# Fitting a minibinder to a Lachnoclostridium DUF1836 protein

This site on a DUF1836 domain-containing protein from Lachnoclostridium posed a problem of mixed chemistry. Nonpolar side chains lay among charged and polar ones, so a binder had to cover greasy surface without stranding groups that need water or a partner. Structures and binding outcomes here were all computed, and none had experimental support.

Target sequence: MAICFPGTVIERKDLTSREFFGVFRVTKGLMLAQVREITGLDTTTIQNWINRGWVKNPVDKRYSENQLASILLIQMLRDVMKLDHIAKLFDYLKKKEFGDSEEVLLISEAELYHYVCDMLDSIDYDIILTPKELERAILMTLSTYVEPYEGAKRRVVNVLKIILVYYASAIVKHRADSIFTDIMNE

Starting 70-residue binder: STPEEDAELRRKLERVVSVAKRQGFDTDGILELFDNFDSKQKARLAIMIRLEGNDPGVELVLEFVKDLAQ

Predicted complex (target, then binder):
Amino acid sequence: MAICFPGTVIERKDLTSREFFGVFRVTKGLMLAQVREITGLDTTTIQNWINRGWVKNPVDKRYSENQLASILLIQMLRDVMKLDHIAKLFDYLKKKEFGDSEEVLLISEAELYHYVCDMLDSIDYDIILTPKELERAILMTLSTYVEPYEGAKRRVVNVLKIILVYYASAIVKHRADSIFTDIMNE
Amino acid sequence: STPEEDAELRRKLERVVSVAKRQGFDTDGILELFDNFDSKQKARLAIMIRLEGNDPGVELVLEFVKDLAQ
């Protein structure tokens, strides 16, 4: 089955998402053209997401792994989630200390993307659609996650539930669209 | 990966090696390292060449081949 990494036009072959991202570690980040090559997105779309604050600005015209992961997560979800709801989801993963104006991420965007990909590799739709089984599978996958404070892991679990179920619906929608197109073009 | 995909990837690497040689880089052993790659090593190299395989990227591709072989 020819499957791309979620949010990309890059065939995954037998690579994990971590092995895929590892390709970028020998560079000083990605130029916009490379981000476009990976995602299939045009410049206007990427710039709009940056302007809206959904993706951090590149540094010296270079995109980090975390900036790429942010773009991939948005691309995975935007067909089935409103973009402002995706933004709320990312805000949910930020801790705001009492009396502190700085936001601290509970999990990097790249690490979140990798956990999503790990889950998609290991579970099927029956598990995704069964709340108790989905939570059990997420907890097993997060055995390597070290929470920065008490309660952070629960918030990551909640976000993964939302992402996995929405992304499953995006895949079903795309299959439905494909069936419609095939039939109506006969 | 299929034999056709492997042959195409080898041709792309050969072109990178050719450009790198003209630029004065040491390319000794690069194709031999590639010939011993497994499917995951080949898949990662294919991504790297897709992203960096033109003139300004050829040195980085050579270094990546050596890193993959370790």

The binder's third helix ran along the target from Lys13 and Asp14, past Phe20 and Val23, to Gln34, Glu37 and Ile38. Its fourth helix rested on target Val23 and Val26. Each variant was built on and compared with the reference, meaning the best design up to that point. All replacements were in the binder.

## 1. K40I

The model output for K40I indicated impaired binding. In the third helix, Lys40 had lain against target Asp14, Leu15 and Glu19, forming a salt bridge with the glutamate. Isoleucine still touched Asp14 and Leu15 but lost Glu19, and binder Ser39 lost its hydrogen bond to Asp14. This acidic patch probably suited a long, positively charged side chain. The starting design remained the reference.

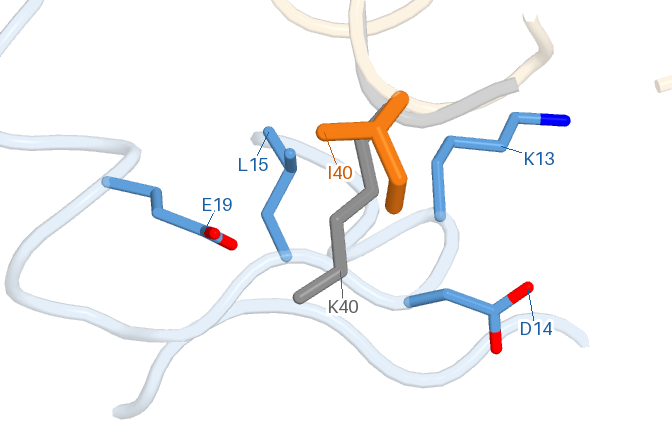
K40I beside target Asp14, Leu15 and Glu19, with the old side chain gray, the new one orange and target residues blue. Here and below, any dashes link polar atoms that lie close in one sampled model; the discussion ignores those that don't recur across predictions.

## 2. E5D + M48W + D67I

E5D + M48W + D67I, within the binding region, was predicted to disfavor binding. In the first helix, the shorter Asp5 lost the salt bridge that Glu5 had made with target Lys13. Trp48 added target Leu30 to methionine's contact with Val23, while Ile67 settled against target Arg25 and Val26. Extra packing did not make a better design, though no single replacement could be blamed. None was kept.

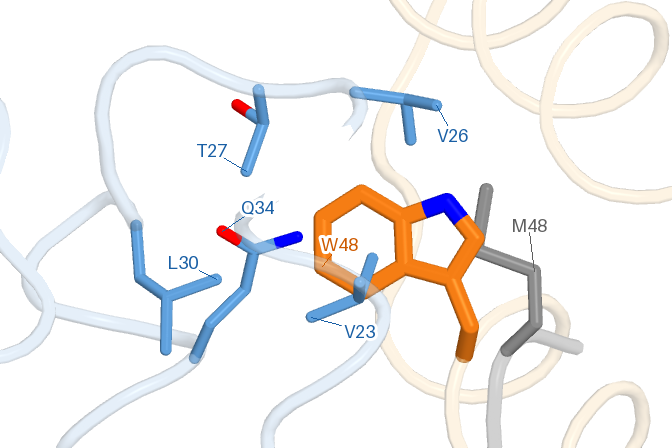
M48W with target Val23, Val26, Thr27 and Leu30.

## 3. S39P + I47L + R50K

With S39P + I47L + R50K in place, modelled binding fell. Pro39 could not make serine's hydrogen bond to target Asp14, and proline can also strain a helix. Leu47 preserved isoleucine's contacts with target Ile10, Phe20 and Val23. Lys50 kept the salt bridge to target Glu37 but lost arginine's packing against it and Ile10. These third-helix replacements were dropped without their effects being separated.

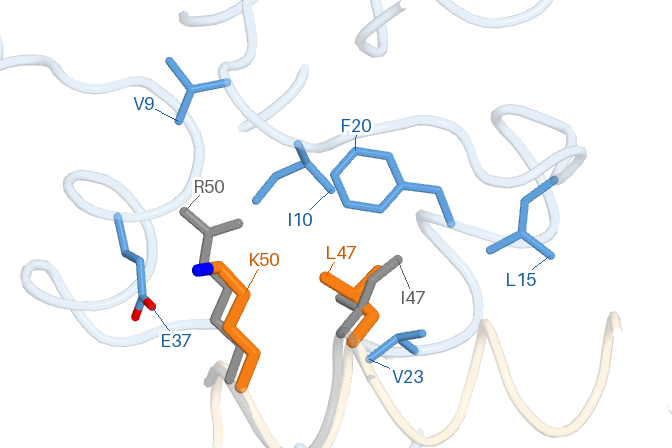
I47L + R50K with target Ile10, Phe20, Val23 and Glu37.

## 4. L51F + L60I + D67E

The L51F + L60I + D67E combination severely compromised predicted affinity and was discarded. Leu51, in the third helix, had nestled among target Phe24, Gln34, Glu37 and Ile38. Phenylalanine kept the backbone hydrogen bond to Gln34 but lost Phe24, and binder Arg50 left target Ile10. In the fourth helix, Ile60 still touched target Val26 and Glu67 gained a salt bridge to Arg25. These modest shifts did not fully explain so large a decline.

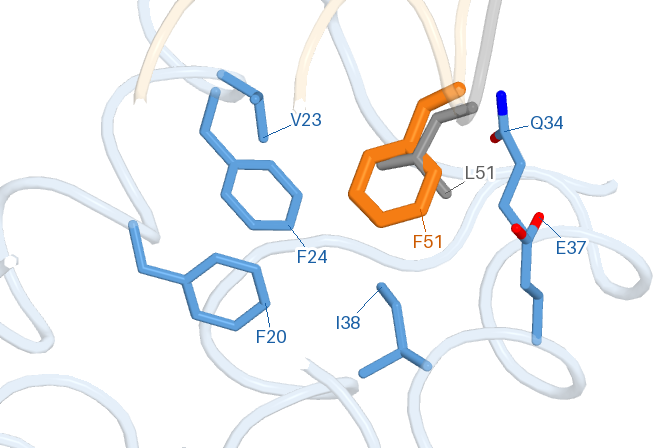
L51F with target Phe24, Gln34, Glu37 and Ile38.

## 5. R44M + M48F + E52F

For R44M + M48F + E52F, the model indicated improved binding. Met44 retained arginine's packing on target Leu15 and Val23, giving up a hydrogen bond to the Glu19 backbone. Phe48 extended beyond Val23 to target Val26 and Thr27. Phe52 exchanged glutamate's hydrogen bond to target Gln34 for packing across Phe24, Thr27, Leu30 and Gln34. Binder Asp67 also gained a salt bridge to target Arg25.

Removing charges from this face of the third helix and covering more nonpolar surface plausibly helped, but the credit belonged to the set. This variant became the reference.

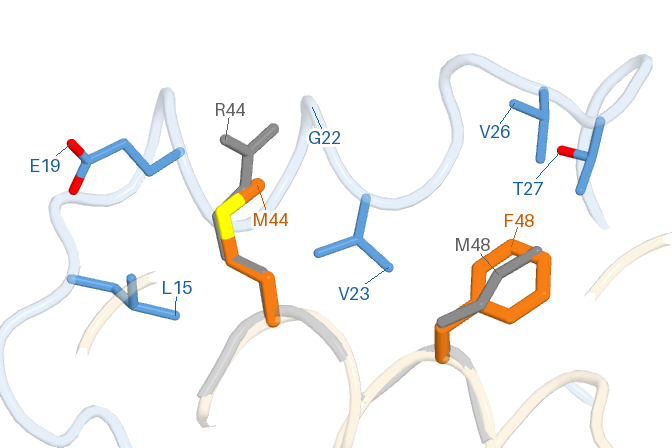
R44M + M48F with target Leu15, Val23, Val26 and Thr27.

## 6. L51F

Tested alone, L51F disfavored binding in the prediction. The ring kept leucine's partners on the target and also reached Ile10. However, binder Arg50 lost Ile10, Phe52 lost Leu30, and Asp67 lost its salt bridge. The larger side chain may have gained contact at its neighbors' expense. Leu51 stayed.

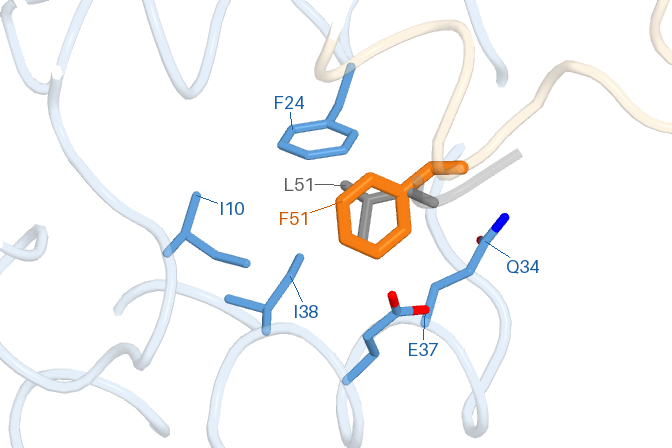
L51F with target Ile10, Phe24, Gln34, Glu37 and Ile38.

## 7. L51Q

With L51Q in place, computed binding fell sharply. Glutamine touched only target Gln34, losing Phe24, Glu37, Ile38 and the backbone hydrogen bond. Its polar amide was probably a poor match for the surface leucine had covered. Taken with the phenylalanine result, this suggested that both shape and nonpolar character mattered here, and leucine was retained.

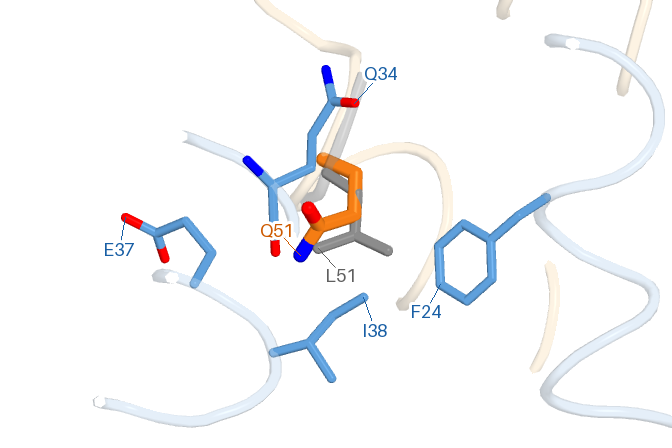
L51Q with target Phe24, Gln34, Glu37 and Ile38.

## 8. E5F + K40N + F64I

The E5F + K40N + F64I replacements compromised expected affinity. Phe5 only grazed target Lys13, with no salt bridge. Asn40 held on to target Leu15 but lost Asp14 and Glu19. In the fourth helix, Ile64 kept target Val26 but no longer reached Val23. Charge pairing and packing had shrunk together, leaving the cause unresolved, and the reference stood.

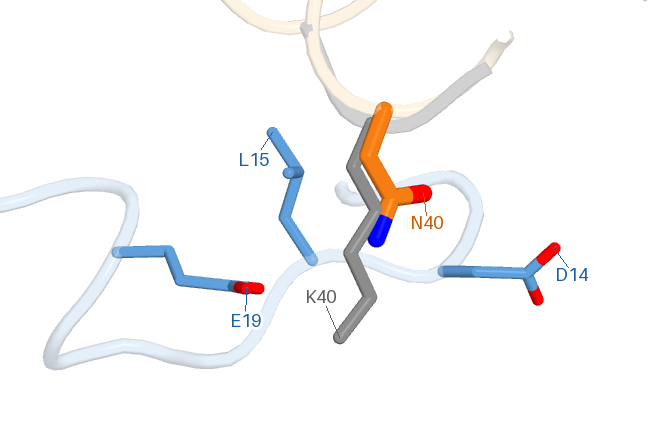
K40N with target Asp14, Leu15 and Glu19.

## 9. K40V + F48L + D67E

Modelling of K40V + F48L + D67E pointed to impaired binding. Val40 touched only target Leu15, again forfeiting the Glu19 salt bridge. Leu48 kept target Val23 but lost Val26 and Thr27. Glu67 preserved the bridge to target Arg25 without aspartate's contact with Val26. Each position covered less of the target, so any could have contributed. The variant was set aside.

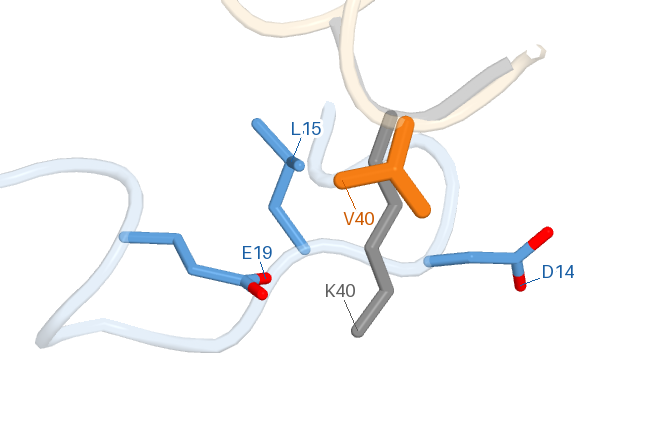
K40V with target Asp14, Leu15 and Glu19.

## 10. S18A

S18A had an essentially neutral influence on predicted binding. Neither serine nor alanine at this first-helix position made lasting contact with the target. Elsewhere, binder Met44 gained target Glu19 and Asp67 lost its salt bridge to Arg25, hinting that this bridge was not decisive. The reference was unchanged.

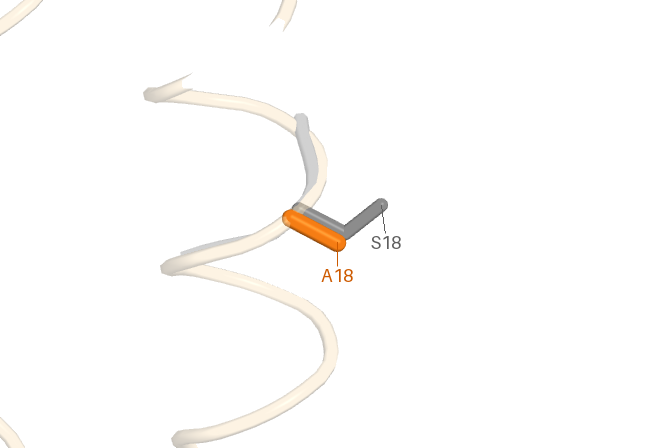
S18A, with no target residue near enough to be drawn.

## 11. G57D

With G57D in place, modelled binding stayed roughly level. Like glycine, the fourth-helix aspartate found no stable partner on the target, and its charge probably remained in water. Binder Phe52 lost contact with target Phe24 at no evident cost. Gly57 was kept.

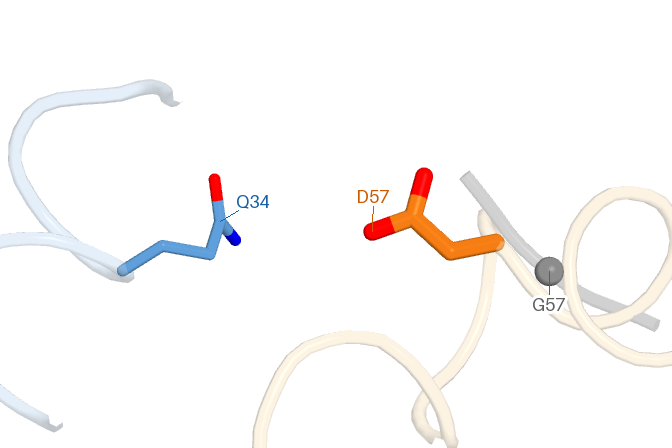
G57D with target Gln34.

## 12. R50W + L51Y + F52L

The R50W + L51Y + F52L combination greatly compromised predicted affinity, and the binder shifted on the target. Trp50 lost arginine's packing and its Glu37 salt bridge. Tyr51 touched target Ile10 and Glu37, while Leu52 took over the Ile38 contact and the backbone hydrogen bond to Gln34. Farther away, binder Glu5 lost its bridge to target Lys13. Adjacent bulky rings may have displaced the third helix, although their roles were not isolated. Nothing was carried forward.

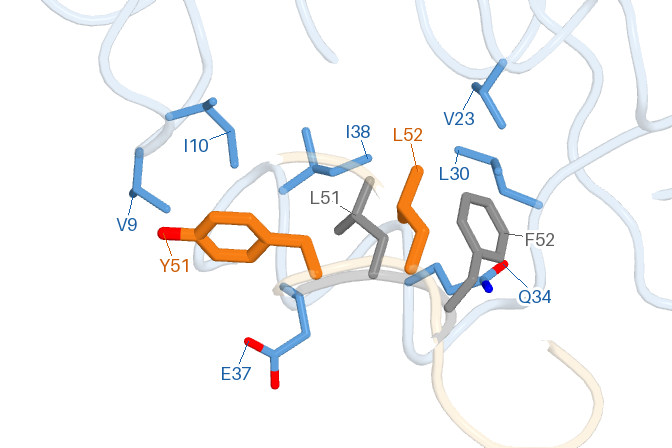
L51Y + F52L with target Ile10, Leu30, Gln34, Glu37 and Ile38.

## 13. A69S

The model output for A69S showed practically unaltered binding. Near the end of the fourth helix, neither residue engaged the target, so the added hydroxyl presumably had little to affect. The reference kept alanine.

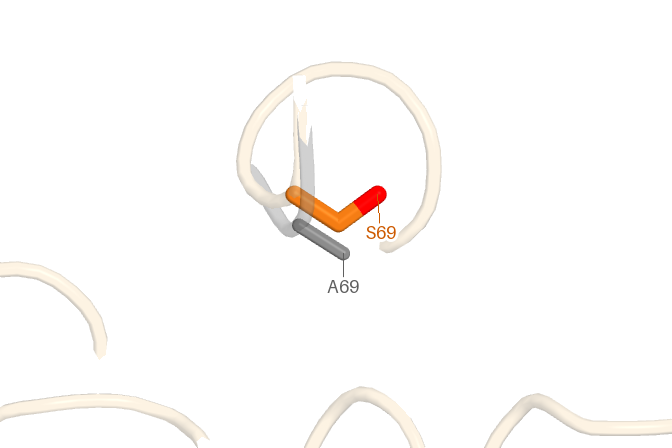
A69S, with no target residue within drawing range.

## 14. E5Q

Within the binding region, E5Q was predicted to be about neutral. Glutamine preserved glutamate's length but removed its charge, reducing the salt bridge with target Lys13 to a glancing contact. That pair therefore seemed to contribute little, as often happens when charges are exposed to water. Glu5 stayed.

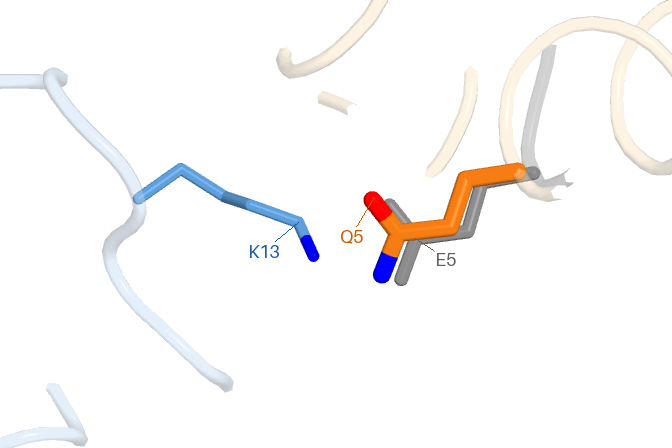
E5Q with target Lys13.

## 15. N54G

With N54G in place, predicted binding rose. Position 54 lay in the loop between the third and fourth helices and made no persistent target contact with either residue. Binder Leu60 and Glu63 gained target Val26, and Met44 traded Val23 for Glu19. Meanwhile, Phe48 lost Thr27 and Ser39 lost its hydrogen bond to Asp14.

These mixed changes offered no clear explanation. Glycine's backbone freedom may have eased the turn and helped the fourth helix settle. This variant became the reference.

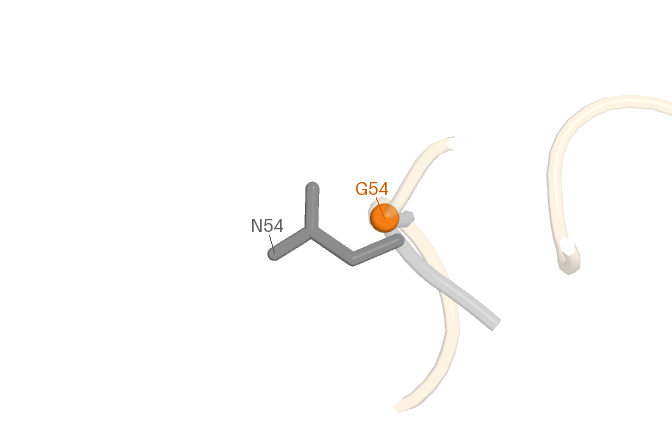
N54G, with no target residue close enough to appear.

## 16. I47V + L60F + D67M

The I47V + L60F + D67M replacements compromised computed affinity. The smaller Val47 kept target Phe20 and touched Val23 but lost Ile10. Phe60 lost leucine's contact with target Val26. Met67 still touched Val26 but gave up aspartate's packing and salt bridge with Arg25. The losses spanned both helices and could not be ranked, and the variant was dropped.

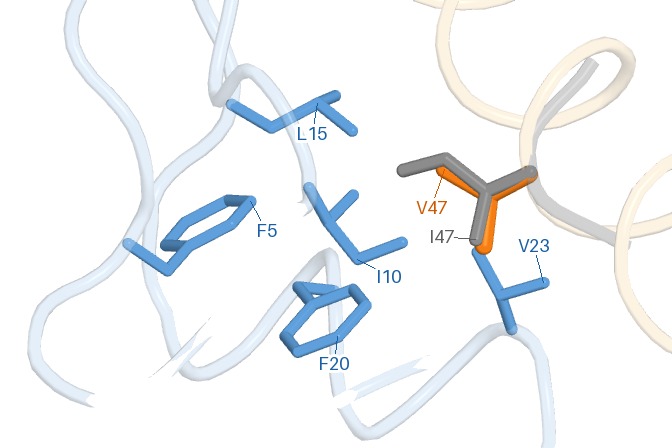
I47V with target Ile10, Phe20 and Val23.

## 17. F48L

For F48L alone, the model indicated impaired binding. Leucine retained target Val23 but did not reach Val26. In the fourth helix, binder Phe64 lost target Gly22 and Asp67 lost Arg25. New contacts from Met44 to Val23 and Leu51 to Phe24 did not compensate. Phenylalanine's broad ring probably helped by spanning both valines, and it was retained.

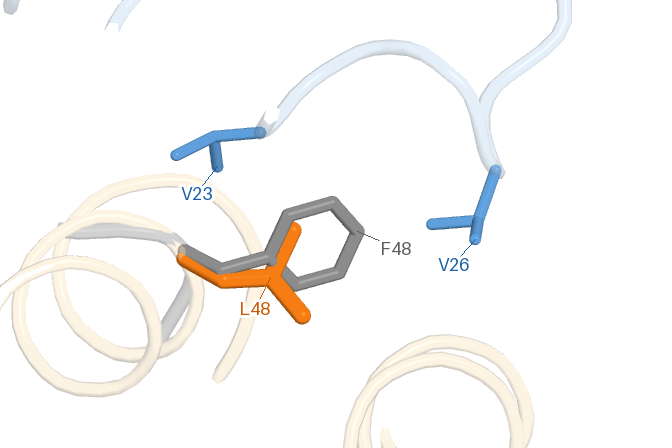
F48L with target Val23 and Val26.

## What the predictions favored

The best design was variant 15, carrying R44M + M48F + E52F + N54G. Its interface was modelled with confidence, and its predicted binding was far better than that of the starting design.

Final sequence: STPEEDAELRRKLERVVSVAKRQGFDTDGILELFDNFDSKQKAMLAIFIRLFGGDPGVELVLEFVKDLAQ

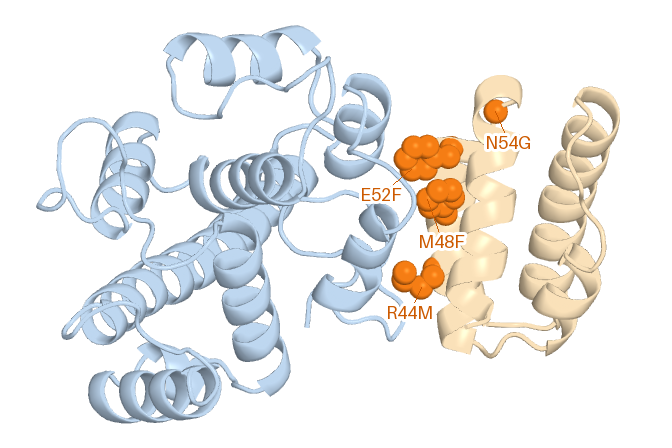
The final complex, with the target pale blue, the binder pale orange and side chains that differ from the start shown as orange spheres.

The predictions favored a nonpolar face on the binder's third helix, flanked by positive charges. Single replacements gave the clearest support to Leu51 against target Gln34, Glu37 and Ile38, Phe48 across Val23 and Val26, and Lys40 paired with Glu19. They also favored glycine over asparagine at loop position 54.

Other preferences rested on combined replacements. These included nonpolar Met44 on target Leu15, Ile47 on Ile10 and Phe20, aromatic Phe52 over Thr27 and Leu30, and Arg50 paired with Glu37. In the fourth helix, Leu60 and Phe64 covered target Val26, while Asp67 paired with Arg25. Positions 18, 57 and 69 tolerated the replacements tried, and position 5 did not appear to need its charge.

The changes to avoid, according to the predictions, were removing the charge at position 40, shrinking Phe48 to leucine, and placing an aromatic ring or, especially, a polar amide at position 51.